# Tuning a minibinder against a halobacterial DUF302 protein

The target was a DUF302 domain-containing protein from Halobacteria, possibly a single domain of it: MHPRETPASSADGRRAGKNGEAFGEKGGNDGGGDDEDGDDDIGVEEGAGLVTTESDDDFDATVERITSAIEGNDALTLVTTVDHAANAESVDMELPPTTVLIFGNPELGTPLMQASRSVAIDLPQKLLVREEDGDVFVTYNHPRYLAARHGIDDEDDVLETIAGALETLATGSSG

The starting design was a 77-residue minibinder: YEEIIRILEAKAAETKERIEDARRELREVRERGDSPDDKEERAMLIRELRSLWKLFGKYKRQLKKVRRARAAAEAAQ

Co-folded model of the target and the binder:
Amino acid sequence: MHPRETPASSADGRRAGKNGEAFGEKGGNDGGGDDEDGDDDIGVEEGAGLVTTESDDDFDATVERITSAIEGNDALTLVTTVDHAANAESVDMELPPTTVLIFGNPELGTPLMQASRSVAIDLPQKLLVREEDGDVFVTYNHPRYLAARHGIDDEDDVLETIAGALETLATGSSG
Amino acid sequence: YEEIIRILEAKAAETKERIEDARRELREVRERGDSPDDKEERAMLIRELRSLWKLFGKYKRQLKKVRRARAAAEAAQ
Repeated sequence: MHPRETPASSADGRRAGKNGEAFGEKGGNDGGGDDEDGDDDIGVEEGAGLVTTESDDDFDATVERITSAIEGNDALTLVTTVDHAANAESVDMELPPTTVLIFGNPELGTPLMQASRSVAIDLPQKLLVREEDGDVFVTYNHPRYLAARHGIDDEDDVLETIAGALETLATGSSG
Repeated sequence: YEEIIRILEAKAAETKERIEDARRELREVRERGDSPDDKEERAMLIRELRSLWKLFGKYKRQLKKVRRARAAAEAAQ
């Protein structure tokens, strides 16, 4: 398969609603922008492109499980982790447990960047582990959302590989 | 199961109350100022909050596991 040029990537001009259960999953809404159409200059739905799963482990065990899975996979490199709660503490602020694991594989990322260089702003891939009200969640960007954001329409094999790796890491599939 | 669930619910609720109390105390210290004593007290409260969030998460995880086990046992009848 060969890269194609820019499809008409969907504008991010749509808005997401914020409301009950149905909308906590359908849209992201952080900047408050948007339950109406047509003129939102950010134009993103709340939570668009995010995949979230609940962990059956506590926060520390979840981070350790995912870290070990990345380090045990020869195809992956753990680039860094970001402990947002520790960073908040360093400025005298509190934040519930929140850690991002950043990892990648140049063999997968390079084809995406060759197809659209702007995708590099969203690479390497990342998994967010957070605790909310005692429950632990793992969240990541769905690779096809990123592909659509950057007009990548012909890297299906790479995108499927990335999506599988993210799902396996997030769910802790039997390992 | 029911006794274990009751105990875990009580521990989770107590831990959540301690979190809320520590957060309220942290806000009060912030309103007092930035003396060295105030900064030290904030730092201690933030460390306590981090520990309490992790403890609360452990109780919530244990509670979910026990509730799943109860549901599985009831379905197997």

The target site was largely acidic, with loops carrying Asp56 to Asp58, Asp92 to Pro97, and Asp133 and Gly134. Its helices contributed Asp60, Ala85, Ala86 and Glu89, and its strands Glu54, Asp83 and Asp135. The binder met this surface mainly with its second helix, supported by the first.

All structures and binding effects described here were computed, and none was measured. Each step was compared with the parent sequence, the best design up to that point.

## R50P

R50P gave what was probably a far worse binder. Arg50, in the second helix, had formed salt bridges with target Asp83 and Glu89 and rested on Ala85 and Ala86. Proline removes the charge and disrupts helices, either of which might explain why no reliable complex emerged.

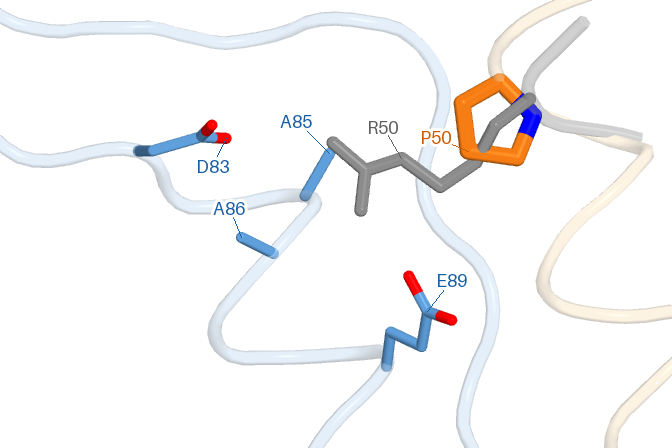
R50P overlaid on the parent pose near target Asp83 and Glu89, with the old side chain gray, the new one orange and target residues blue, as in all close-ups. Only one of the repeated predictions is pictured each time, with dashes for its possible hydrogen bonds; a bond that most other predictions lack is treated as absent in the text.

## R23A+R50L+K60E+R61T

For R23A+R50L+K60E+R61T, the predicted binding verdict was strongly unfavorable, with no dependable pose. Every mutation removed a positive charge, and K60E put an acid where lysine had paired with target Asp135. Poorer charge matching was a plausible cause.

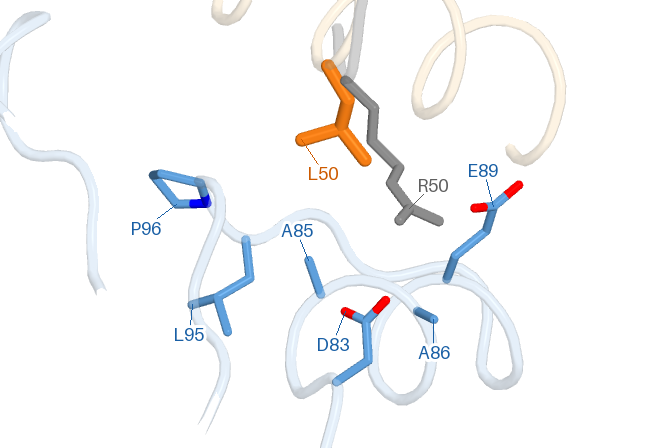
R50L overlaid on the parent pose beside target Asp83, Ala85 and Glu89.

## R23M+F56L+G57Q+K64R

R23M+F56L+G57Q+K64R amounted to a large predicted downgrade, leaving the binding mode uncertain. Binder Phe56 had lain against target Asp133 and Gly134, with Gly57 grazing Glu131 and Gly134. Losing the ring or crowding that spot may have hurt, whereas K64R preserved its charge.

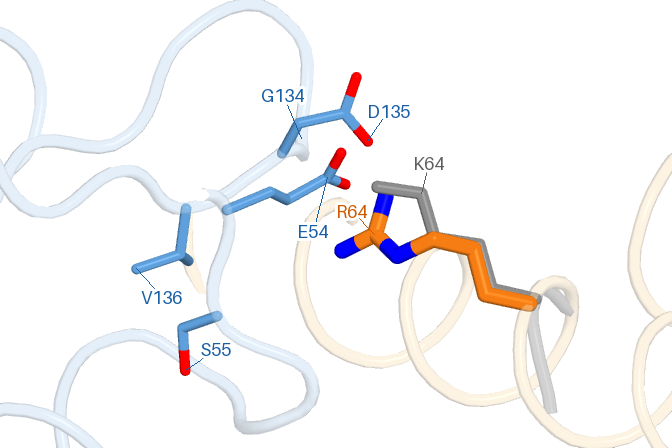
K64R overlaid on the parent pose near target Glu54 and Asp135.

## I46V+L49I+W53Y+K54R

With I46V+L49I+W53Y+K54R introduced, predicted affinity rose, and this became the parent sequence. All lay in the second helix. Tyr53 kept tryptophan's packing on target Pro96 and Pro97 and added a hydrogen bond to Glu94. Arg54 maintained the salt bridge to target Asp60. Ile49 still touched target Glu94, while the shorter Val46 left it but stayed on Glu89, Asp92 and Met93.

Elsewhere, binder Arg23 settled against target Glu94 and binder Arg30 lost its salt bridge to it. Tyrosine's pairing of a ring with a hydroxyl may have helped, but no mutation was tested alone.

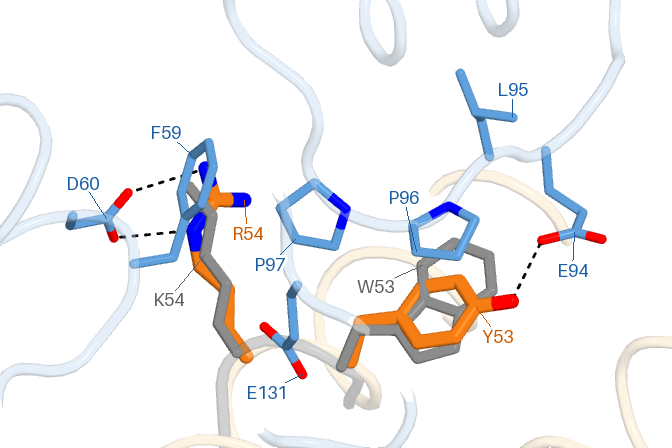
W53Y and K54R with target Asp60, Glu94, Pro96 and Pro97.

## R42M+R50D+R68E

R42M+R50D+R68E probably made a much weaker binder, and no convincing complex formed. The arginines had paired with target Asp92, Glu89 and Asp56, respectively. Placing acids opposite the last two likely turned attraction into repulsion.

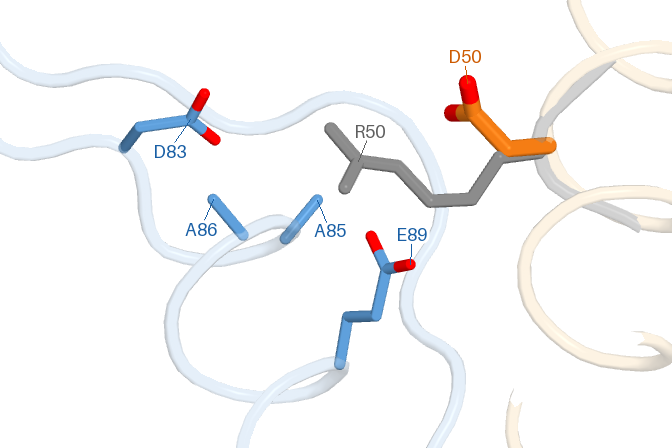
R50D overlaid on the parent pose near target Asp83 and Glu89.

## I49K+G57P+R61Q

The computed verdict on I49K+G57P+R61Q was heavily unfavorable, and the pose was unresolved. Binder Ile49 had packed on target Glu94, and binder Arg61 had engaged the Asp56 to Asp58 loop. A proline within the binding helix was a reasonable suspect, though not an isolated one.

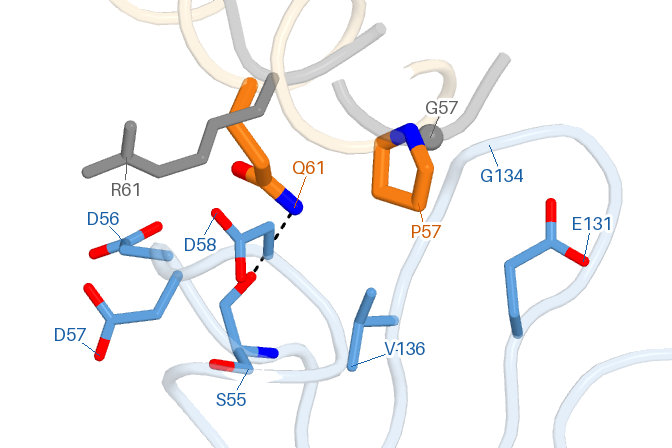
R61Q and G57P near target Asp56 to Asp58, Glu131 and Gly134.

## R23K+R42K+R47K

R23K+R42K+R47K counted as a predicted upgrade and was carried forward. Lys23, in the first helix, and Lys42, in the second, still packed on target Glu94 and Asp92, respectively, but without the arginines' salt bridges. Position 47 remained marginal to the interface, and binder Arg50 regained a contact with target Ala86 that had lapsed earlier. These contacts did not readily explain the gain.

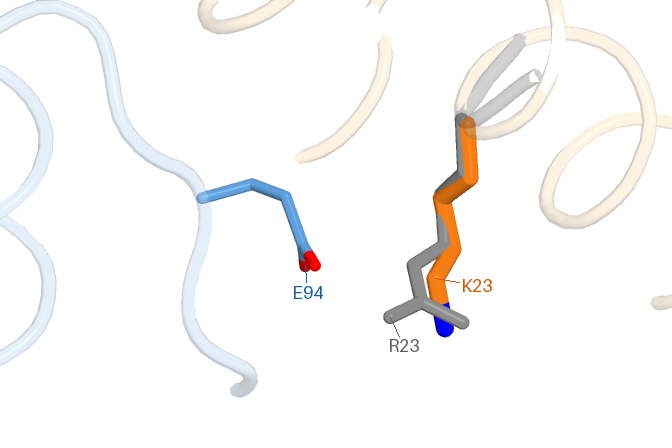
R23K beside target Glu94.

## A43T+Y53R+G57L

With A43T+Y53R+G57L in place, predicted affinity fell sharply and no pose was trustworthy. Binder Ala43 had only brushed target Asp92. More suggestive were the loss of the Tyr53 ring from the target's prolines and the added bulk at position 57.

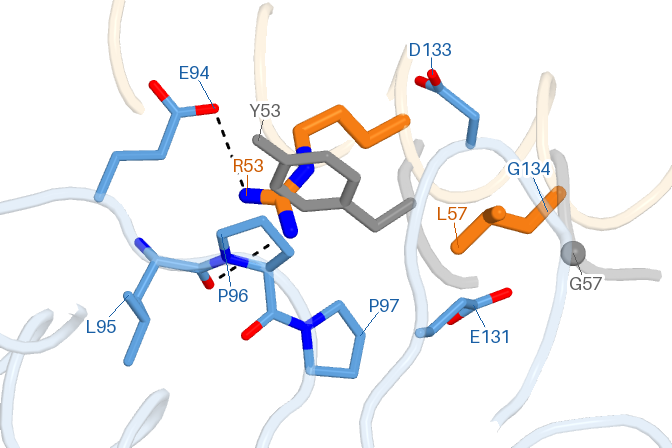
Y53R and G57L near target Glu94, Pro96, Pro97 and Gly134.

## R30H+R50L+Y53A+R68Y

R30H+R50L+Y53A+R68Y probably bound far less well, and the complex could not be placed reliably. The replaced side chains had supplied a hydrogen bond to the backbone of target Asp92, salt bridges to Asp83, Glu89 and Asp56, and packing along Leu95 to Pro97. The damage may therefore have been widespread.

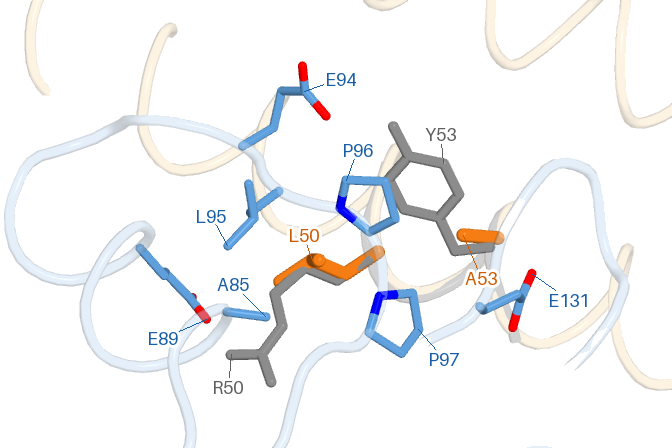
R50L and Y53A overlaid on the parent pose near target Glu89, Glu94 and Pro96.

## Y53S+R54K+F56M+G57Q

For Y53S+R54K+F56M+G57Q, the modelled verdict was again strongly unfavorable, without a credible pose. Lysine at binder position 54 had reached target Asp60 in the starting design, so suspicion fell more on the lost aromatic rings and the enlarged residue 57.

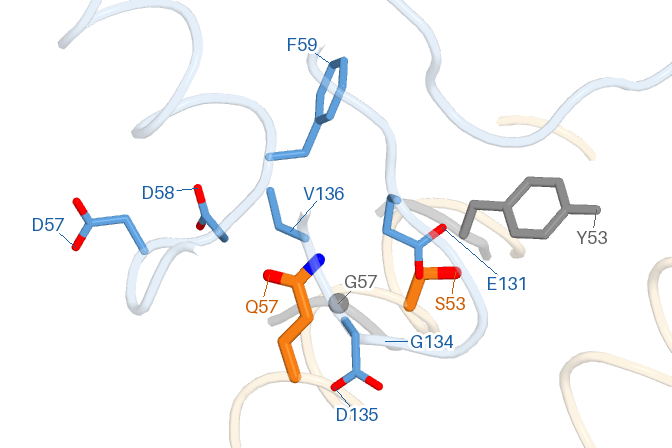
Y53S and G57Q with target Asp58, Phe59, Glu131 and Gly134.

## R54L

R54L was a large downgrade to predicted binding. Leucine gave up the salt bridge to target Asp60 and packed on Phe59 and Pro97 instead, while binder Arg50 lost packing on target Ala85 and Glu89. The new hydrophobic contacts apparently could not replace the charge pair that either lysine or arginine provided.

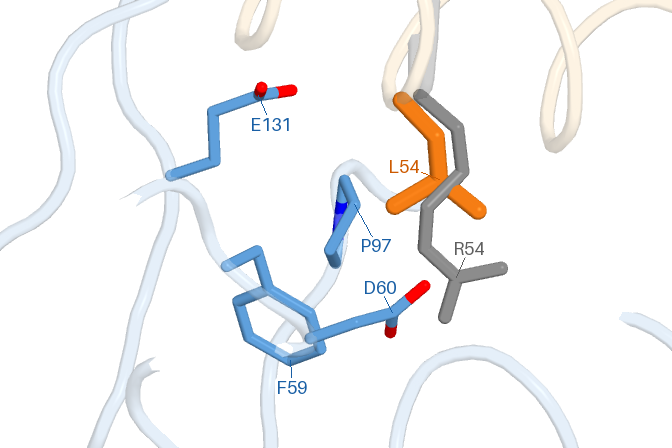
R54L with target Phe59, Asp60 and Pro97.

## F56W

With F56W introduced, computed affinity dropped steeply and the binding mode became uncertain. Phenylalanine had lain against target Asp133 and Gly134. Since tryptophan is also aromatic, the result suggested that this loop required a particular size and shape of side chain.

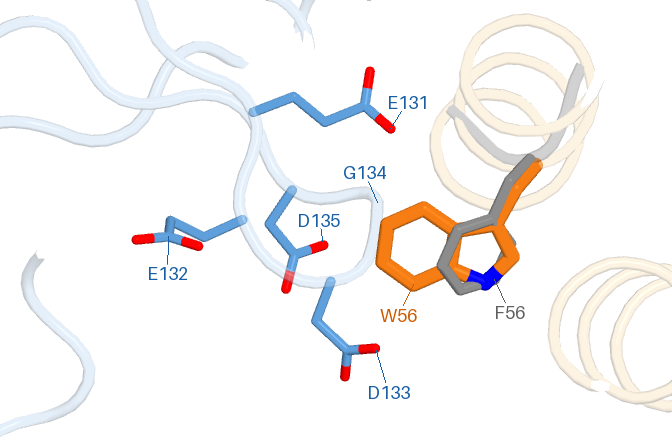
F56W overlaid on the parent pose beside target Glu131 to Asp135.

## K16M+R50K+Y53S+K58N

K16M+R50K+Y53S+K58N was probably a far poorer binder, with no settled pose. Binder Lys16 and Lys58 had formed salt bridges with target Asp133 and Asp58, which neutral replacements cannot make. The ring at position 53 was also gone, so the effect of lysine at 50 could not be judged separately.

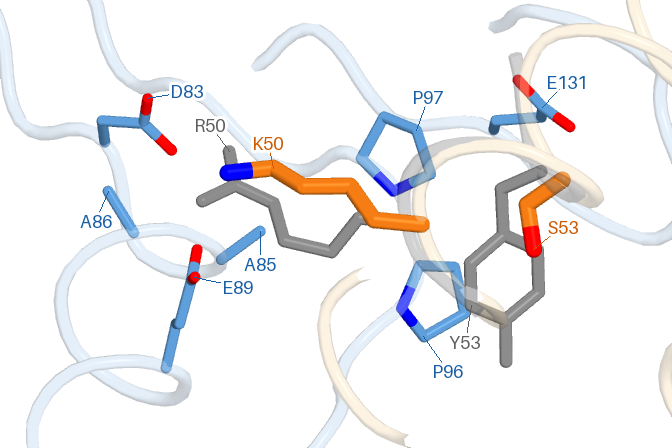
R50K and Y53S overlaid on the parent pose near target Asp83, Glu89 and Pro96.

## R61A

The predicted verdict on R61A was favorable, and it entered the parent sequence. Arg61, in the second helix, had packed on target Asp57 and Asp58 and formed a salt bridge with Asp57. Alanine touched only Asp58, against which binder Lys58 now packed as well.

The small, helix-favoring residue may have let its neighbor fit more closely. That salt bridge was evidently dispensable, so its loss alone was unlikely to explain the earlier combinations containing R61T or R61Q.

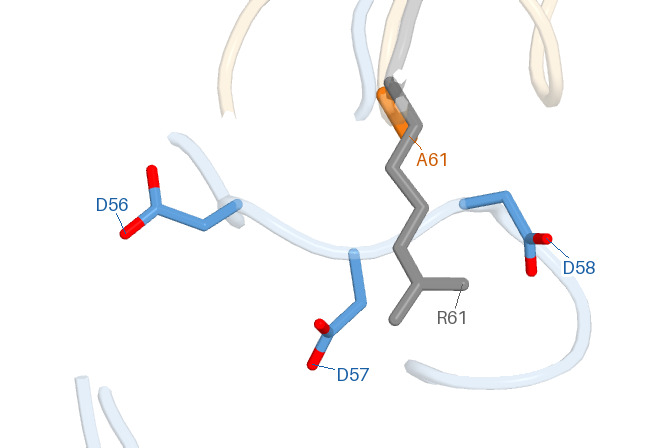
R61A beside target Asp56, Asp57 and Asp58.

## L26E

L26E represented a predicted downgrade. Leu26, in the first helix, had packed on target Glu94, whereas glutamate held no lasting contact. Binder Arg30 also lost its hydrogen bond to the backbone of target Asp92. Repulsion between the glutamates, together with the lost packing, may have loosened this edge.

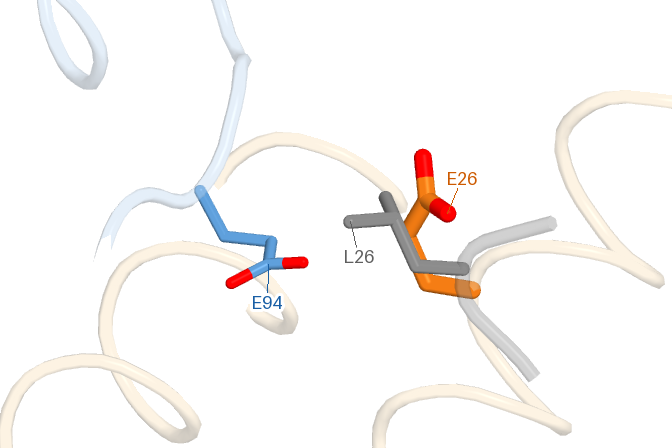
L26E near target Glu94.

## K64E

With K64E introduced, predicted affinity fell markedly. Lys64, late in the second helix, had bridged target Glu54 and Asp135. Glutamate made no persistent contact, and binder Arg50 slipped from target Ala85. Charge reversal beside this acidic pair was the likely cause.

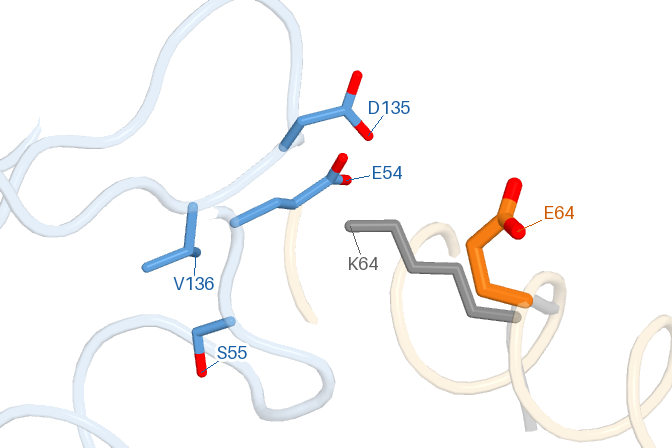
K64E near target Glu54 and Asp135.

## K23Y+V46N+G57Y+K58H

K23Y+V46N+G57Y+K58H probably gave a much worse binder, and no reliable pose was found. Asparagine put a polar group where binder Val46 had packed on target Met93, and histidine was a poor substitute for the lysine paired with target Asp58. Tyrosine may also have crowded position 57.

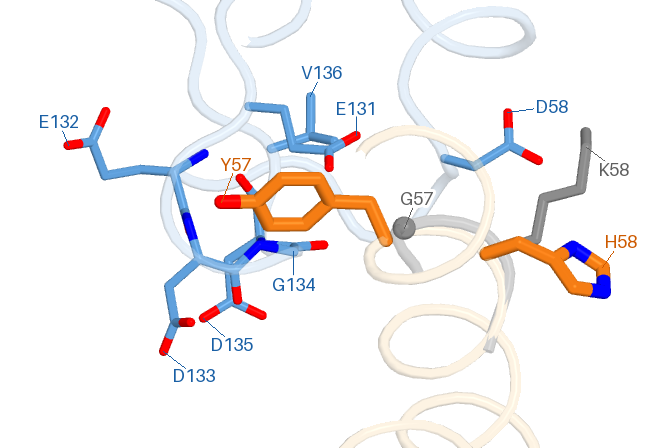
G57Y and K58H overlaid on the parent pose near target Asp58, Glu131 and Gly134.

## The resulting design

The best design carried R23K+R42K+I46V+R47K+L49I+W53Y+K54R+R61A. It was predicted to bind far better than the starting design, with a confidently modelled interface.

Its sequence was: YEEIIRILEAKAAETKERIEDAKRELREVRERGDSPDDKEEKAMLVKEIRSLYRLFGKYKAQLKKVRRARAAAEAAQ

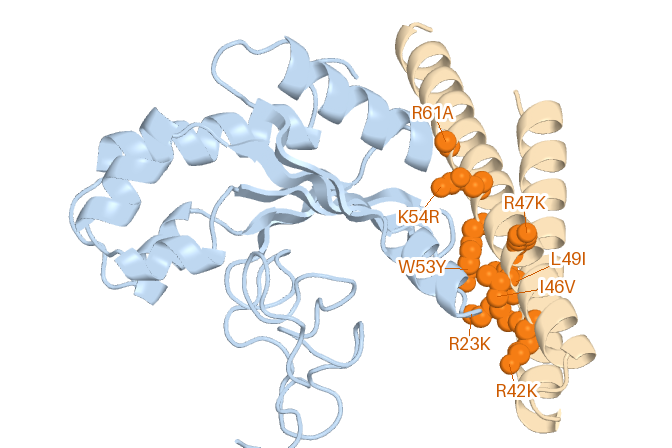
The final complex, with the target pale blue, the binder pale orange and side chains that differ from the start as orange spheres.

## What the target wants

The predictions favored positive binder side chains facing the target's acids. Single mutations supported this best at position 54, opposite Asp60, and position 64, between Glu54 and Asp135. Binder Arg50 paired with target Glu89, and every variant replacing it fared badly, although only proline was tried alone. Binder Lys16, Lys58, Lys60 and Arg68 completed the salt bridges. Charge was not needed everywhere, since alanine was preferred to arginine at 61.

For packing, the models favored binder Tyr53 against the target's Glu94 to Pro97 loop and Phe56 against Asp133 and Gly134. Binder Leu26, Val46 and Ile49 provided aliphatic contacts around target Asp92 to Glu94.

The predictions argued against acids at binder positions 26 and 64, leucine at 54, tryptophan at 56 and proline in the binding helix. Keeping a ring at 53 and glycine at 57 also looked prudent, though that evidence came only from combined mutations.